How a nanobody meets a DUF3846 domain protein, one edit at a time

Target, a DUF3846 domain-containing protein from Actinomycetes (perhaps one domain of it): MGVQAVKIDTEGVATVVDLGENTLKGFYEHIGCQWVDVVRLDPAKGFDMWIDDEGAVLAEPVLNVVATGIARQHGFDWQPYFGTVVFAASNDEGDTIDLPEEDRERLLAISKRWQEAPAR
Binder, the starting nanobody: QVQLVESGGGLVQPGGRLRLSCAASGFTGILKLVQWYRQSPGTERELVAAIFVTSGIKDYGDSVKGRFTISRDNAKTTVYLEMNSLKPEDTATYYCSARIGFGNYWGRGTQVTVSS

Predicted structure:
Amino acid sequence: MGVQAVKIDTEGVATVVDLGENTLKGFYEHIGCQWVDVVRLDPAKGFDMWIDDEGAVLAEPVLNVVATGIARQHGFDWQPYFGTVVFAASNDEGDTIDLPEEDRERLLAISKRWQEAPAR
Amino acid sequence: QVQLVESGGGLVQPGGRLRLSCAASGFTGILKLVQWYRQSPGTERELVAAIFVTSGIKDYGDSVKGRFTISRDNAKTTVYLEMNSLKPEDTATYYCSARIGFGNYWGRGTQVTVSS
Repeated sequence: MGVQAVKIDTEGVATVVDLGENTLKGFYEHIGCQWVDVVRLDPAKGFDMWIDDEGAVLAEPVLNVVATGIARQHGFDWQPYFGTVVFAASNDEGDTIDLPEEDRERLLAISKRWQEAPAR
Repeated sequence: QVQLVESGGGLVQPGGRLRLSCAASGFTGILKLVQWYRQSPGTERELVAAIFVTSGIKDYGDSVKGRFTISRDNAKTTVYLEMNSLKPEDTATYYCSARIGFGNYWGRGTQVTVSS
């Protein structure tokens, strides 16, 4: 049994994923990058967004509109985010733990609303 | 000039413990991500543990989870790997790797040998 998280790809599709027992490997596999980084969207709650640390400097960076929007909702409004991201939870010791069900449901709902939005 | 220096390796009996250090110097700012890898002759390098130094977010490989602990000092320039309940299978050269800004750096490695 592994750690549950939510992946949001560059098409805005949210998927509940199992990071496995080796969650660091899970982050690298689902994000698809050489160097991960973590954005602490809500440190008090332990709500984190894992990203490609080099996403903005790739030869062909791909904006992640939904992830960028979620980050802006948490006050991270000065930069866009690129590539696939994974949302995960951490405890006060810094360990990766299951993303709470309410956070998983919220992220899936945000993705659904974005997918259903009229053309911009 | 950035330098990463591993220390603390050695020979230890099964069930023993060691503490590895990865000391970073020659840079301004803070270590972002430090990872410990290990490699035995004839095998591929294995990711053992990682820590995001500022946040304290950390993780481990399956083979060491529950036995190894990664941590950092208060100054956030040294990262430690506490190795408990050591097994012969943990015998390897242990390397630290650090990301500082967009630079990637490796230490020279420190040998850990677990032998009865």

Residues are numbered sequentially along each chain. The target site has a greasy side, with Leu24 on a helix and Val36, Val38 and Trp50 on strands, and an acidic side, with Asp53, Glu54 and Glu93 in loops and Asp95 on a strand. Trp35 sits in a loop near the acidic pair Asp53 and Glu54. In the starting model, the binder's Phe52 and Ile57 (CDR2) cover the greasy strands, while Lys32 (CDR1) and Arg99 (CDR3) face the acids. Structures and outcomes alike are computed; no binding change here has been confirmed by experiment.

Each mutant is compared with the working design, the best version so far, and replaces it only if predicted to bind better.

1. Gly56 sits in CDR2, near the target's Glu93 and Gly94 but hardly in contact with them. The edit G56T adds a small polar side chain. Compared with the working design, is the mutant predicted to have improved binding?
Result: No, predicted binding is on a par, and the working design stays. Thr56 remains at the same loose distance from Glu93 and Gly94, which probably explains why so little changes.

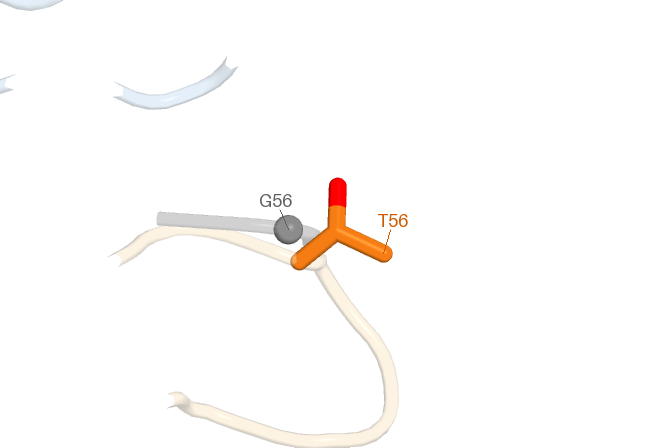
G56T, with the old side chain gray and the new one orange; no target residue, which would be blue, is close enough to be drawn. Only one of the repeated predictions is pictured each time, with dashes for its possible hydrogen bonds; the discussion ignores those that don't recur across predictions.

2. Arg99 in CDR3 lies against Trp35 and Glu54 and forms salt bridges with Asp53 and Glu54. The edit R99K keeps the positive charge on a different side chain. Can the mutant out-bind the working design in the prediction?
Result: No, it is predicted to fall short, and the edit is dropped. The model gives Lys99 no reliable placement. Charge alone seems not to be enough here; arginine's larger, flatter charged group may suit a site that pairs acids with a tryptophan.

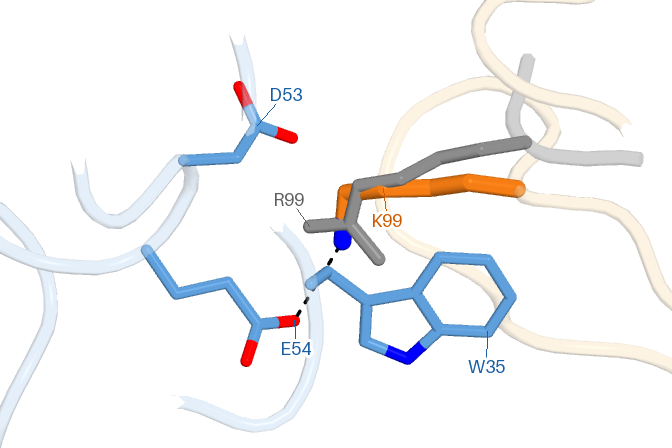
R99K beside the target's Trp35, Asp53 and Glu54.

3. Two CDR2 neighbors change together: I57T/D59N. Ile57 covers Val38, Arg40 and Trp50. Asp59 hydrogen-bonds to Thr23 and to the backbone of Leu24, and touches both residues. Is the pair likely to strengthen binding?
Result: No, it probably weakens it, by a large predicted margin, so the working design is unchanged. Neither new residue is placed with confidence. Thr57 is smaller and more polar than isoleucine, a plausible loss against a greasy surface, but the two edits cannot be separated.

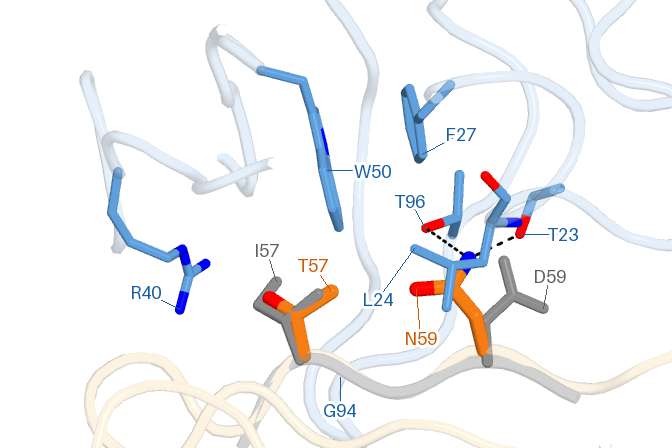
I57T and D59N, with the target's Thr23, Leu24, Phe27, Arg40, Trp50, Gly94 and Thr96.

4. Lys58 in CDR2 hydrogen-bonds to the backbone of Glu93, and its own backbone pairs with that of Gly94. Ser97 in CDR3 only grazes Trp35. Following K58R/S97R, how does the binder compare with the working design in predicted binding?
Result: It is predicted to bind better, and both edits are carried forward. Arg58 keeps the earlier hydrogen bonds, lies against Glu93 and adds salt bridges to Glu93 and Asp95; Arg97 now rests on Trp35. Arginine's positive charge suits the acids around position 58, though the gain belongs to the pair.

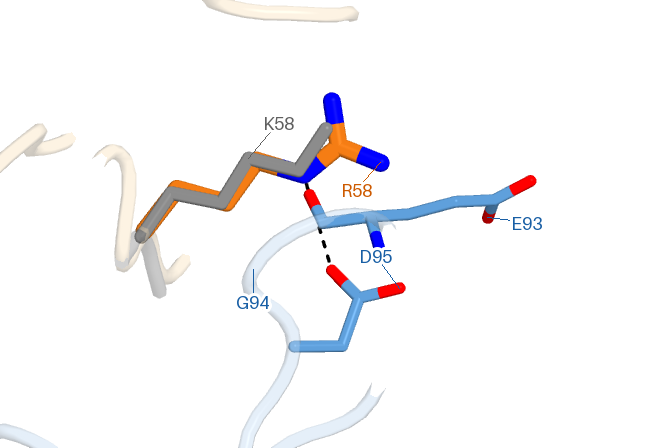
K58R near the target's Glu93, Gly94 and Asp95.

5. The next mutant is R58Y/N104Y. Arg58 holds the salt bridges to Glu93 and Asp95 just described, and Asn104 in CDR3 rests on Trp35. Does this pair make the nanobody a weaker binder in the prediction?
Result: Yes, much weaker, and both edits are dropped. Neither tyrosine settles into a trustworthy position. Tyr58 carries no positive charge to answer the two acids, which is a likely part of the loss; the share due to Tyr104 is unknown.

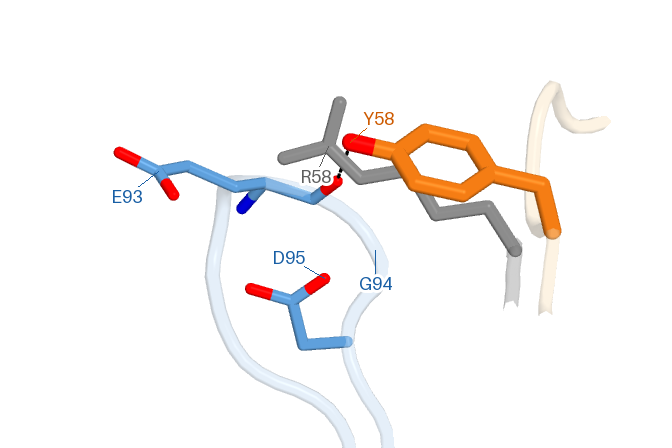
R58Y near the target's Glu93, Gly94 and Asp95.

6. Lys32 in CDR1 forms a salt bridge with Asp53, and Phe102 in CDR3 lies over Asp53, Glu54 and Val57. With K32Q/F102G, has predicted binding improved over the working design?
Result: No, predicted binding declines sharply, and the working design stays. The model is unsure where either new residue goes. Glutamine has no charge and glycine no side chain, so both old contacts are probably lost or reduced, but the test does not say which matters more.

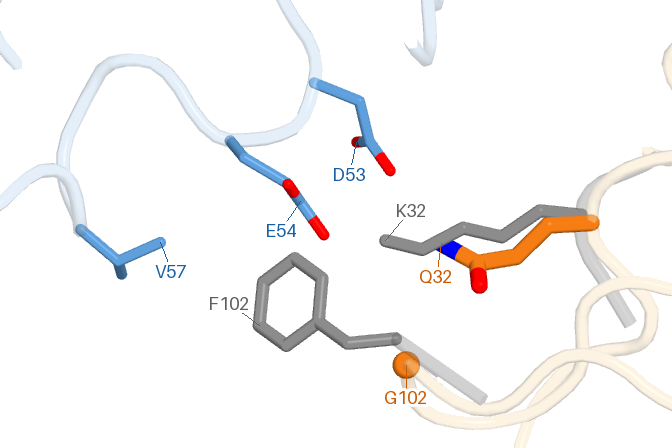
K32Q and F102G, laid onto the earlier design's pose, with the target's Asp53, Glu54 and Val57.

7. Ser55 in CDR2 rests against Arg40. The edit S55A removes its hydroxyl group and leaves a small, nonpolar side chain. Can the mutant out-bind the working design in the prediction?
Result: Yes, it is predicted to, and Ala55 is carried forward. Ala55 touches Arg40 just as serine did, so the listed contacts do not explain the gain. One possibility is that the hydroxyl had no useful partner at this spot.

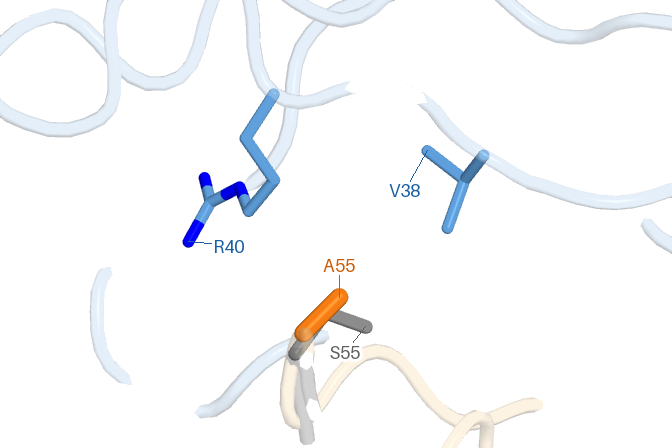
S55A beside the target's Val38 and Arg40.

8. K32H/G56T revisits two positions. Lys32 touches Asp53 and forms a salt bridge with it; Gly56 still hovers near Glu93 and Gly94. Is this mutant likely to strengthen binding?
Result: No, it probably weakens it, with a large predicted drop, and neither edit is kept. Neither new residue has a dependable position. G56T alone was neutral in the starting design, so suspicion falls on His32, which is mostly uncharged at neutral pH and would answer Asp53 less well than lysine.

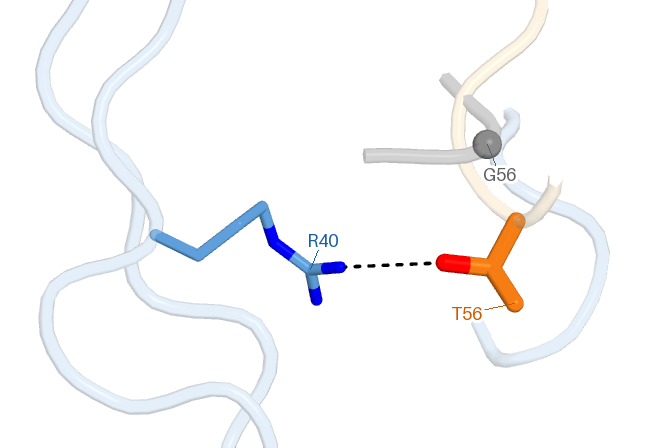
G56T, with the target's Arg40.

9. Three edits arrive at once: I57P/D59T/R99G. Ile57 covers Val38, Arg40 and Trp50; Asp59 hydrogen-bonds to Thr23 and to the backbones of Thr23 and Leu24; Arg99 lies on Trp35 and bridges to Asp53 and Glu54. How does the mutant compare with the working design in predicted binding?
Result: It is predicted to bind far worse, and the working design is unchanged. None of the three replacements is placed confidently. Gly99 certainly lacks the charge for those salt bridges, but no single edit can be given the blame.

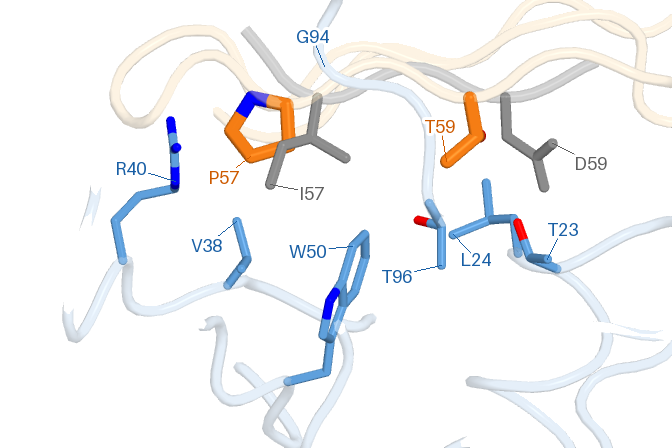
I57P and D59T, with the target's Thr23, Leu24, Val38, Arg40, Trp50, Gly94 and Thr96.

10. Asp59, with the hydrogen bonds just listed, also touches Leu24; Asn104 rests on Trp35. Does D59Q/N104E make the nanobody a weaker binder in the prediction?
Result: No, a stronger one, and both edits are carried forward. Gln59 hydrogen-bonds to Thr23, Thr96 and the backbone of Leu24, and lies against Leu24 and Trp50. Glu104 stays on Trp35. Nearby, Ile57 gains contact with Gly94 while Phe102 loses Asp53. Glutamine's longer side chain probably helps it reach more partners, though Glu104 may contribute too.

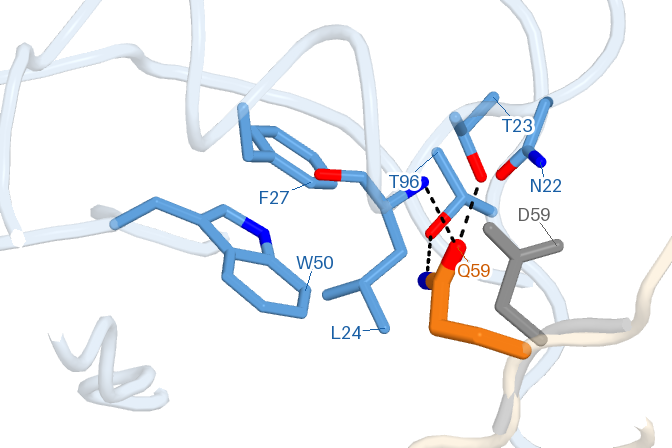
D59Q among the target's Asn22, Thr23, Leu24, Phe27, Trp50 and Thr96.

11. Arg99 still rests on Trp35 and bridges to Asp53 and Glu54. The edit R99F swaps charge for an aromatic ring. Is predicted binding improved over the working design?
Result: No, it declines by a large margin, and Arg99 stays. The model finds no settled position for Phe99. A ring might be expected to suit Trp35, but it cannot form salt bridges with the two acids, which is the likely cost.

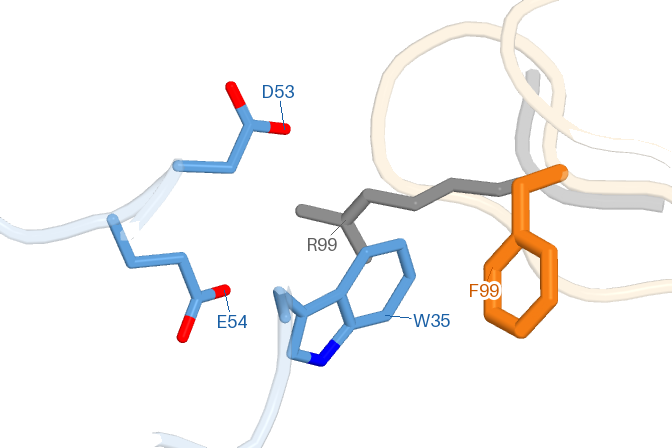
R99F beside the target's Trp35, Asp53 and Glu54.

12. Gly56 remains close to Glu93 and Gly94 without firm contact. The edit G56N offers a polar amide. Can this mutant out-bind the working design in the prediction?
Result: No, it is predicted to tie, so glycine stays for now. Asn56 makes no more of Glu93 and Gly94 than glycine does, consistent with a position at the rim of the interface.

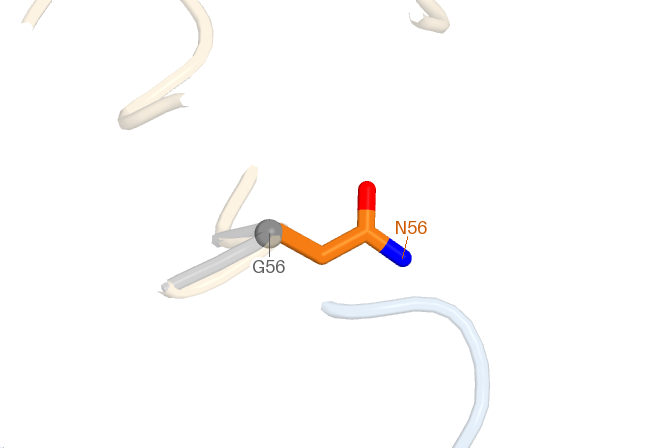
G56N; no target residue is close enough to be drawn.

13. Now L33M/G56N/R97S. Leu33 in CDR1 and Arg97 in CDR3 both rest on Trp35; Gly56 is as before. The third edit returns position 97 to its original serine. Is the set likely to strengthen binding?
Result: Yes, likely, and all three edits are carried forward. Met33 keeps the contact with Trp35, Asn56 stays at arm's length, and Ser97 has no lasting contact with the target. Since G56N alone has just tied, the gain more likely involves position 33 or 97, but the contacts do not show which.

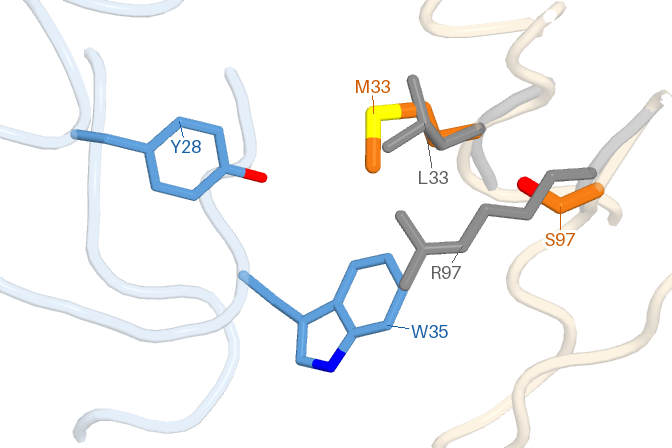
L33M and R97S near the target's Tyr28 and Trp35.

14. Phe52 in CDR2 spreads over Leu24, Val36, Asp37, Val38 and Trp50. Gln59 holds its hydrogen bonds to Thr23, Thr96 and the Leu24 backbone, and Glu104 rests on Trp35. Following F52E/Q59D/E104P, how does the binder compare with the working design in predicted binding?
Result: It is predicted to bind far worse, and none of the edits is kept. No new residue has a reliable position. Glu52 would put a negative charge on a largely greasy patch that also contains Asp37, a probable problem, but the three effects are entangled.

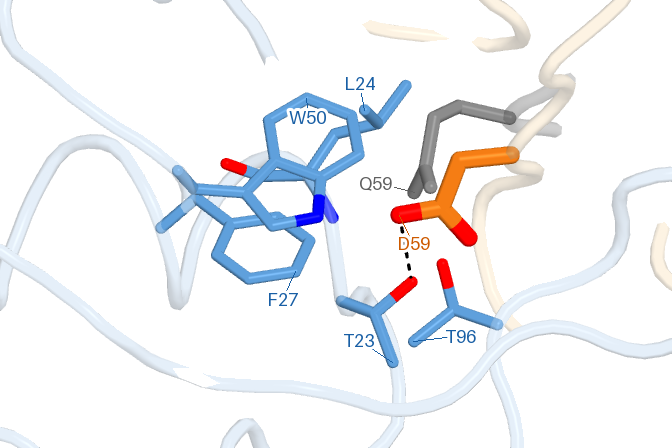
Q59D, with the target's Thr23, Leu24, Phe27, Trp50 and Thr96.

15. At Arg99, still resting on Trp35 and Glu54 and bridged to Asp53 and Glu54, the edit R99D reverses the charge. Does it make the nanobody a weaker binder in the prediction?
Result: Yes, far weaker, and Arg99 stays. Asp99 has no confident placement. A negative side chain facing two acids should be repelled, which fits the drop.

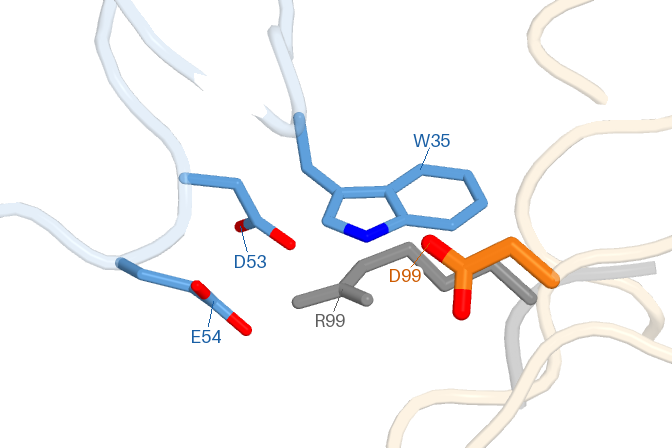
R99D facing the target's Trp35, Asp53 and Glu54.

16. R99M tries a long, uncharged side chain in place of the same arginine and its salt bridges. Has predicted binding improved over the working design?
Result: No, it declines markedly, and the edit is dropped. Here the new residue is placed: Met99 touches Trp35 and Asp53. Even so, the salt bridges are gone, Ala55 loses a backbone hydrogen bond to Arg40, and Phe102 loses Glu54. Contact without charge appears insufficient at this position.

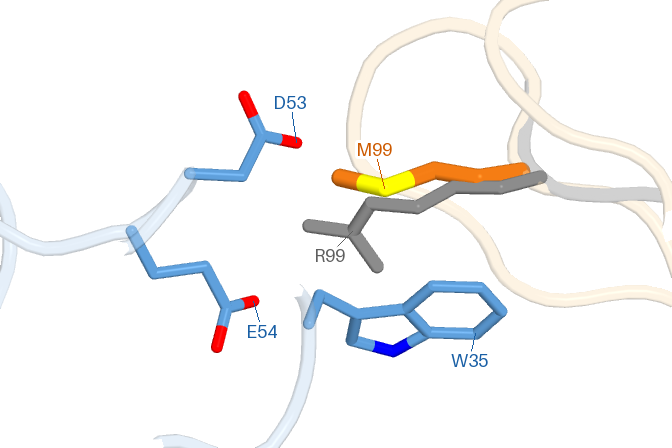
R99M beside the target's Trp35, Asp53 and Glu54.

17. F52I/N56K trades the broad ring of Phe52 for a smaller greasy side chain, and gives loosely placed Asn56 a positive charge near Glu93. Can the mutant out-bind the working design in the prediction?
Result: No, it falls far short, and the working design stays. Ile52 reaches only Val38 and Trp50, losing Leu24, Val36 and Asp37. Lys56 merely skims Gly94, and Arg58 loses its salt bridge with Asp95. New contacts elsewhere, including a hydrogen bond from Glu104 to Trp35, do not make up for this. Isoleucine's smaller size is a likely cause, though Lys56 is not cleared.

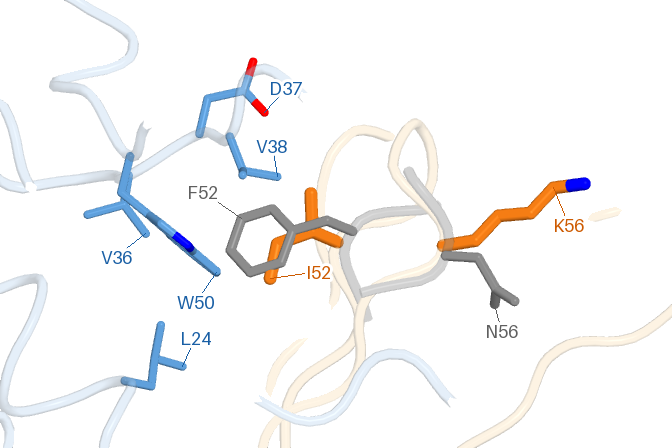
F52I and N56K, with the target's Leu24, Val36, Asp37, Val38 and Trp50.

18. Gln59 hydrogen-bonds to Thr23, Thr96 and the backbone of Leu24, and touches Leu24 and Trp50. The edit Q59H brings in a ring that can also hydrogen-bond. Is it likely to strengthen binding?
Result: No, it is probably neutral, and Gln59 stays. His59 keeps the hydrogen bond to Thr23 and touches Thr23, Leu24 and Trp50, but loses the other two hydrogen bonds. Arg58 also loses its Asp95 salt bridge, while Lys32 gains contact with Asp53. These gains and losses may roughly cancel.

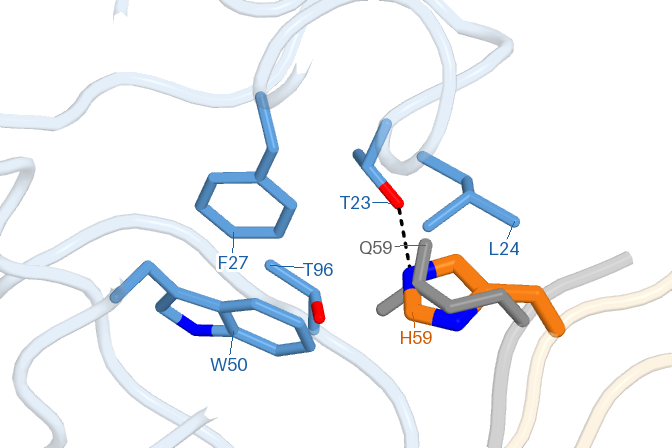
Q59H among the target's Thr23, Leu24, Phe27, Trp50 and Thr96.

19. Met33 rests on Trp35, and Asn56 sits loosely by Glu93 and Gly94. Following M33V/N56T, how does the binder compare with the working design in predicted binding?
Result: It is predicted to bind far worse, and both edits are dropped. Val33 scarcely reaches Trp35, and Thr56 only brushes Gly94. Ala55 loses its backbone hydrogen bond to Arg40, and Arg58 loses its contact and salt bridges with the acids apart from any hydrogen bonding. Valine's shorter side chain is the likelier culprit, since threonine at 56 was neutral when tried alone in the starting design.

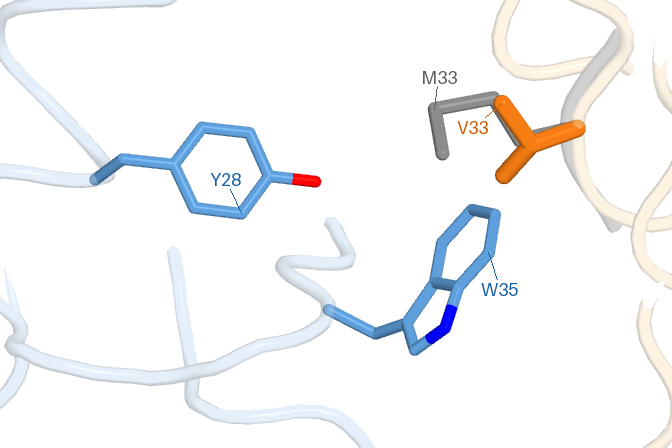
M33V near the target's Tyr28 and Trp35.

The best design is therefore the one that emerged from the thirteenth mutant. It differs from the start by L33M, S55A, G56N, K58R, D59Q and N104E, and is predicted to bind far better than the start.

Final binder: QVQLVESGGGLVQPGGRLRLSCAASGFTGILKMVQWYRQSPGTERELVAAIFVTANIRQYGDSVKGRFTISRDNAKTTVYLEMNSLKPEDTATYYCSARIGFGEYWGRGTQVTVSS

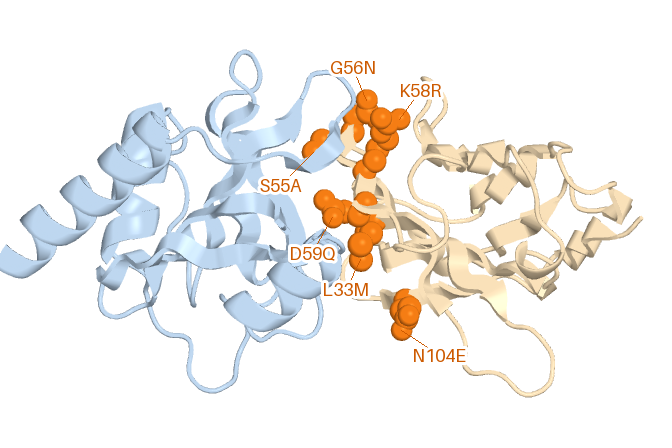
The whole final complex, with the target pale blue, the binder pale orange and the side chains that differ from the start as orange spheres.

What does this target want from a binder? The predictions favor, above all, arginine at 99. Lysine, phenylalanine, aspartate and methionine each fall short there on their own, so the position seems to need both positive charge and arginine's particular shape beside Trp35, Asp53 and Glu54. Positive charge also looks valuable at 32, facing Asp53, and at 58, facing Glu93 and Asp95, although the evidence at both comes from combined edits.

On the greasy side, the predictions favor a large aromatic at 52 and a greasy residue at 57, again with the caution that their replacements were never tested alone. At 33, a long, flexible side chain that reaches Trp35 looks better than a short one. Position 59 suits a neutral side chain that can hydrogen-bond near Thr23 and Leu24: glutamine arrived with a gain, and histidine matches it. Small alanine is favored at 55. Position 56 tolerates threonine or asparagine and offers little to build on, and 97 does not need to touch the target.

What to avoid, then, is negative charge at 99, probably also at 52, and the loss of positive charge opposite the target's acids. A residue that still touches the surface can fail if it leaves those charges unanswered.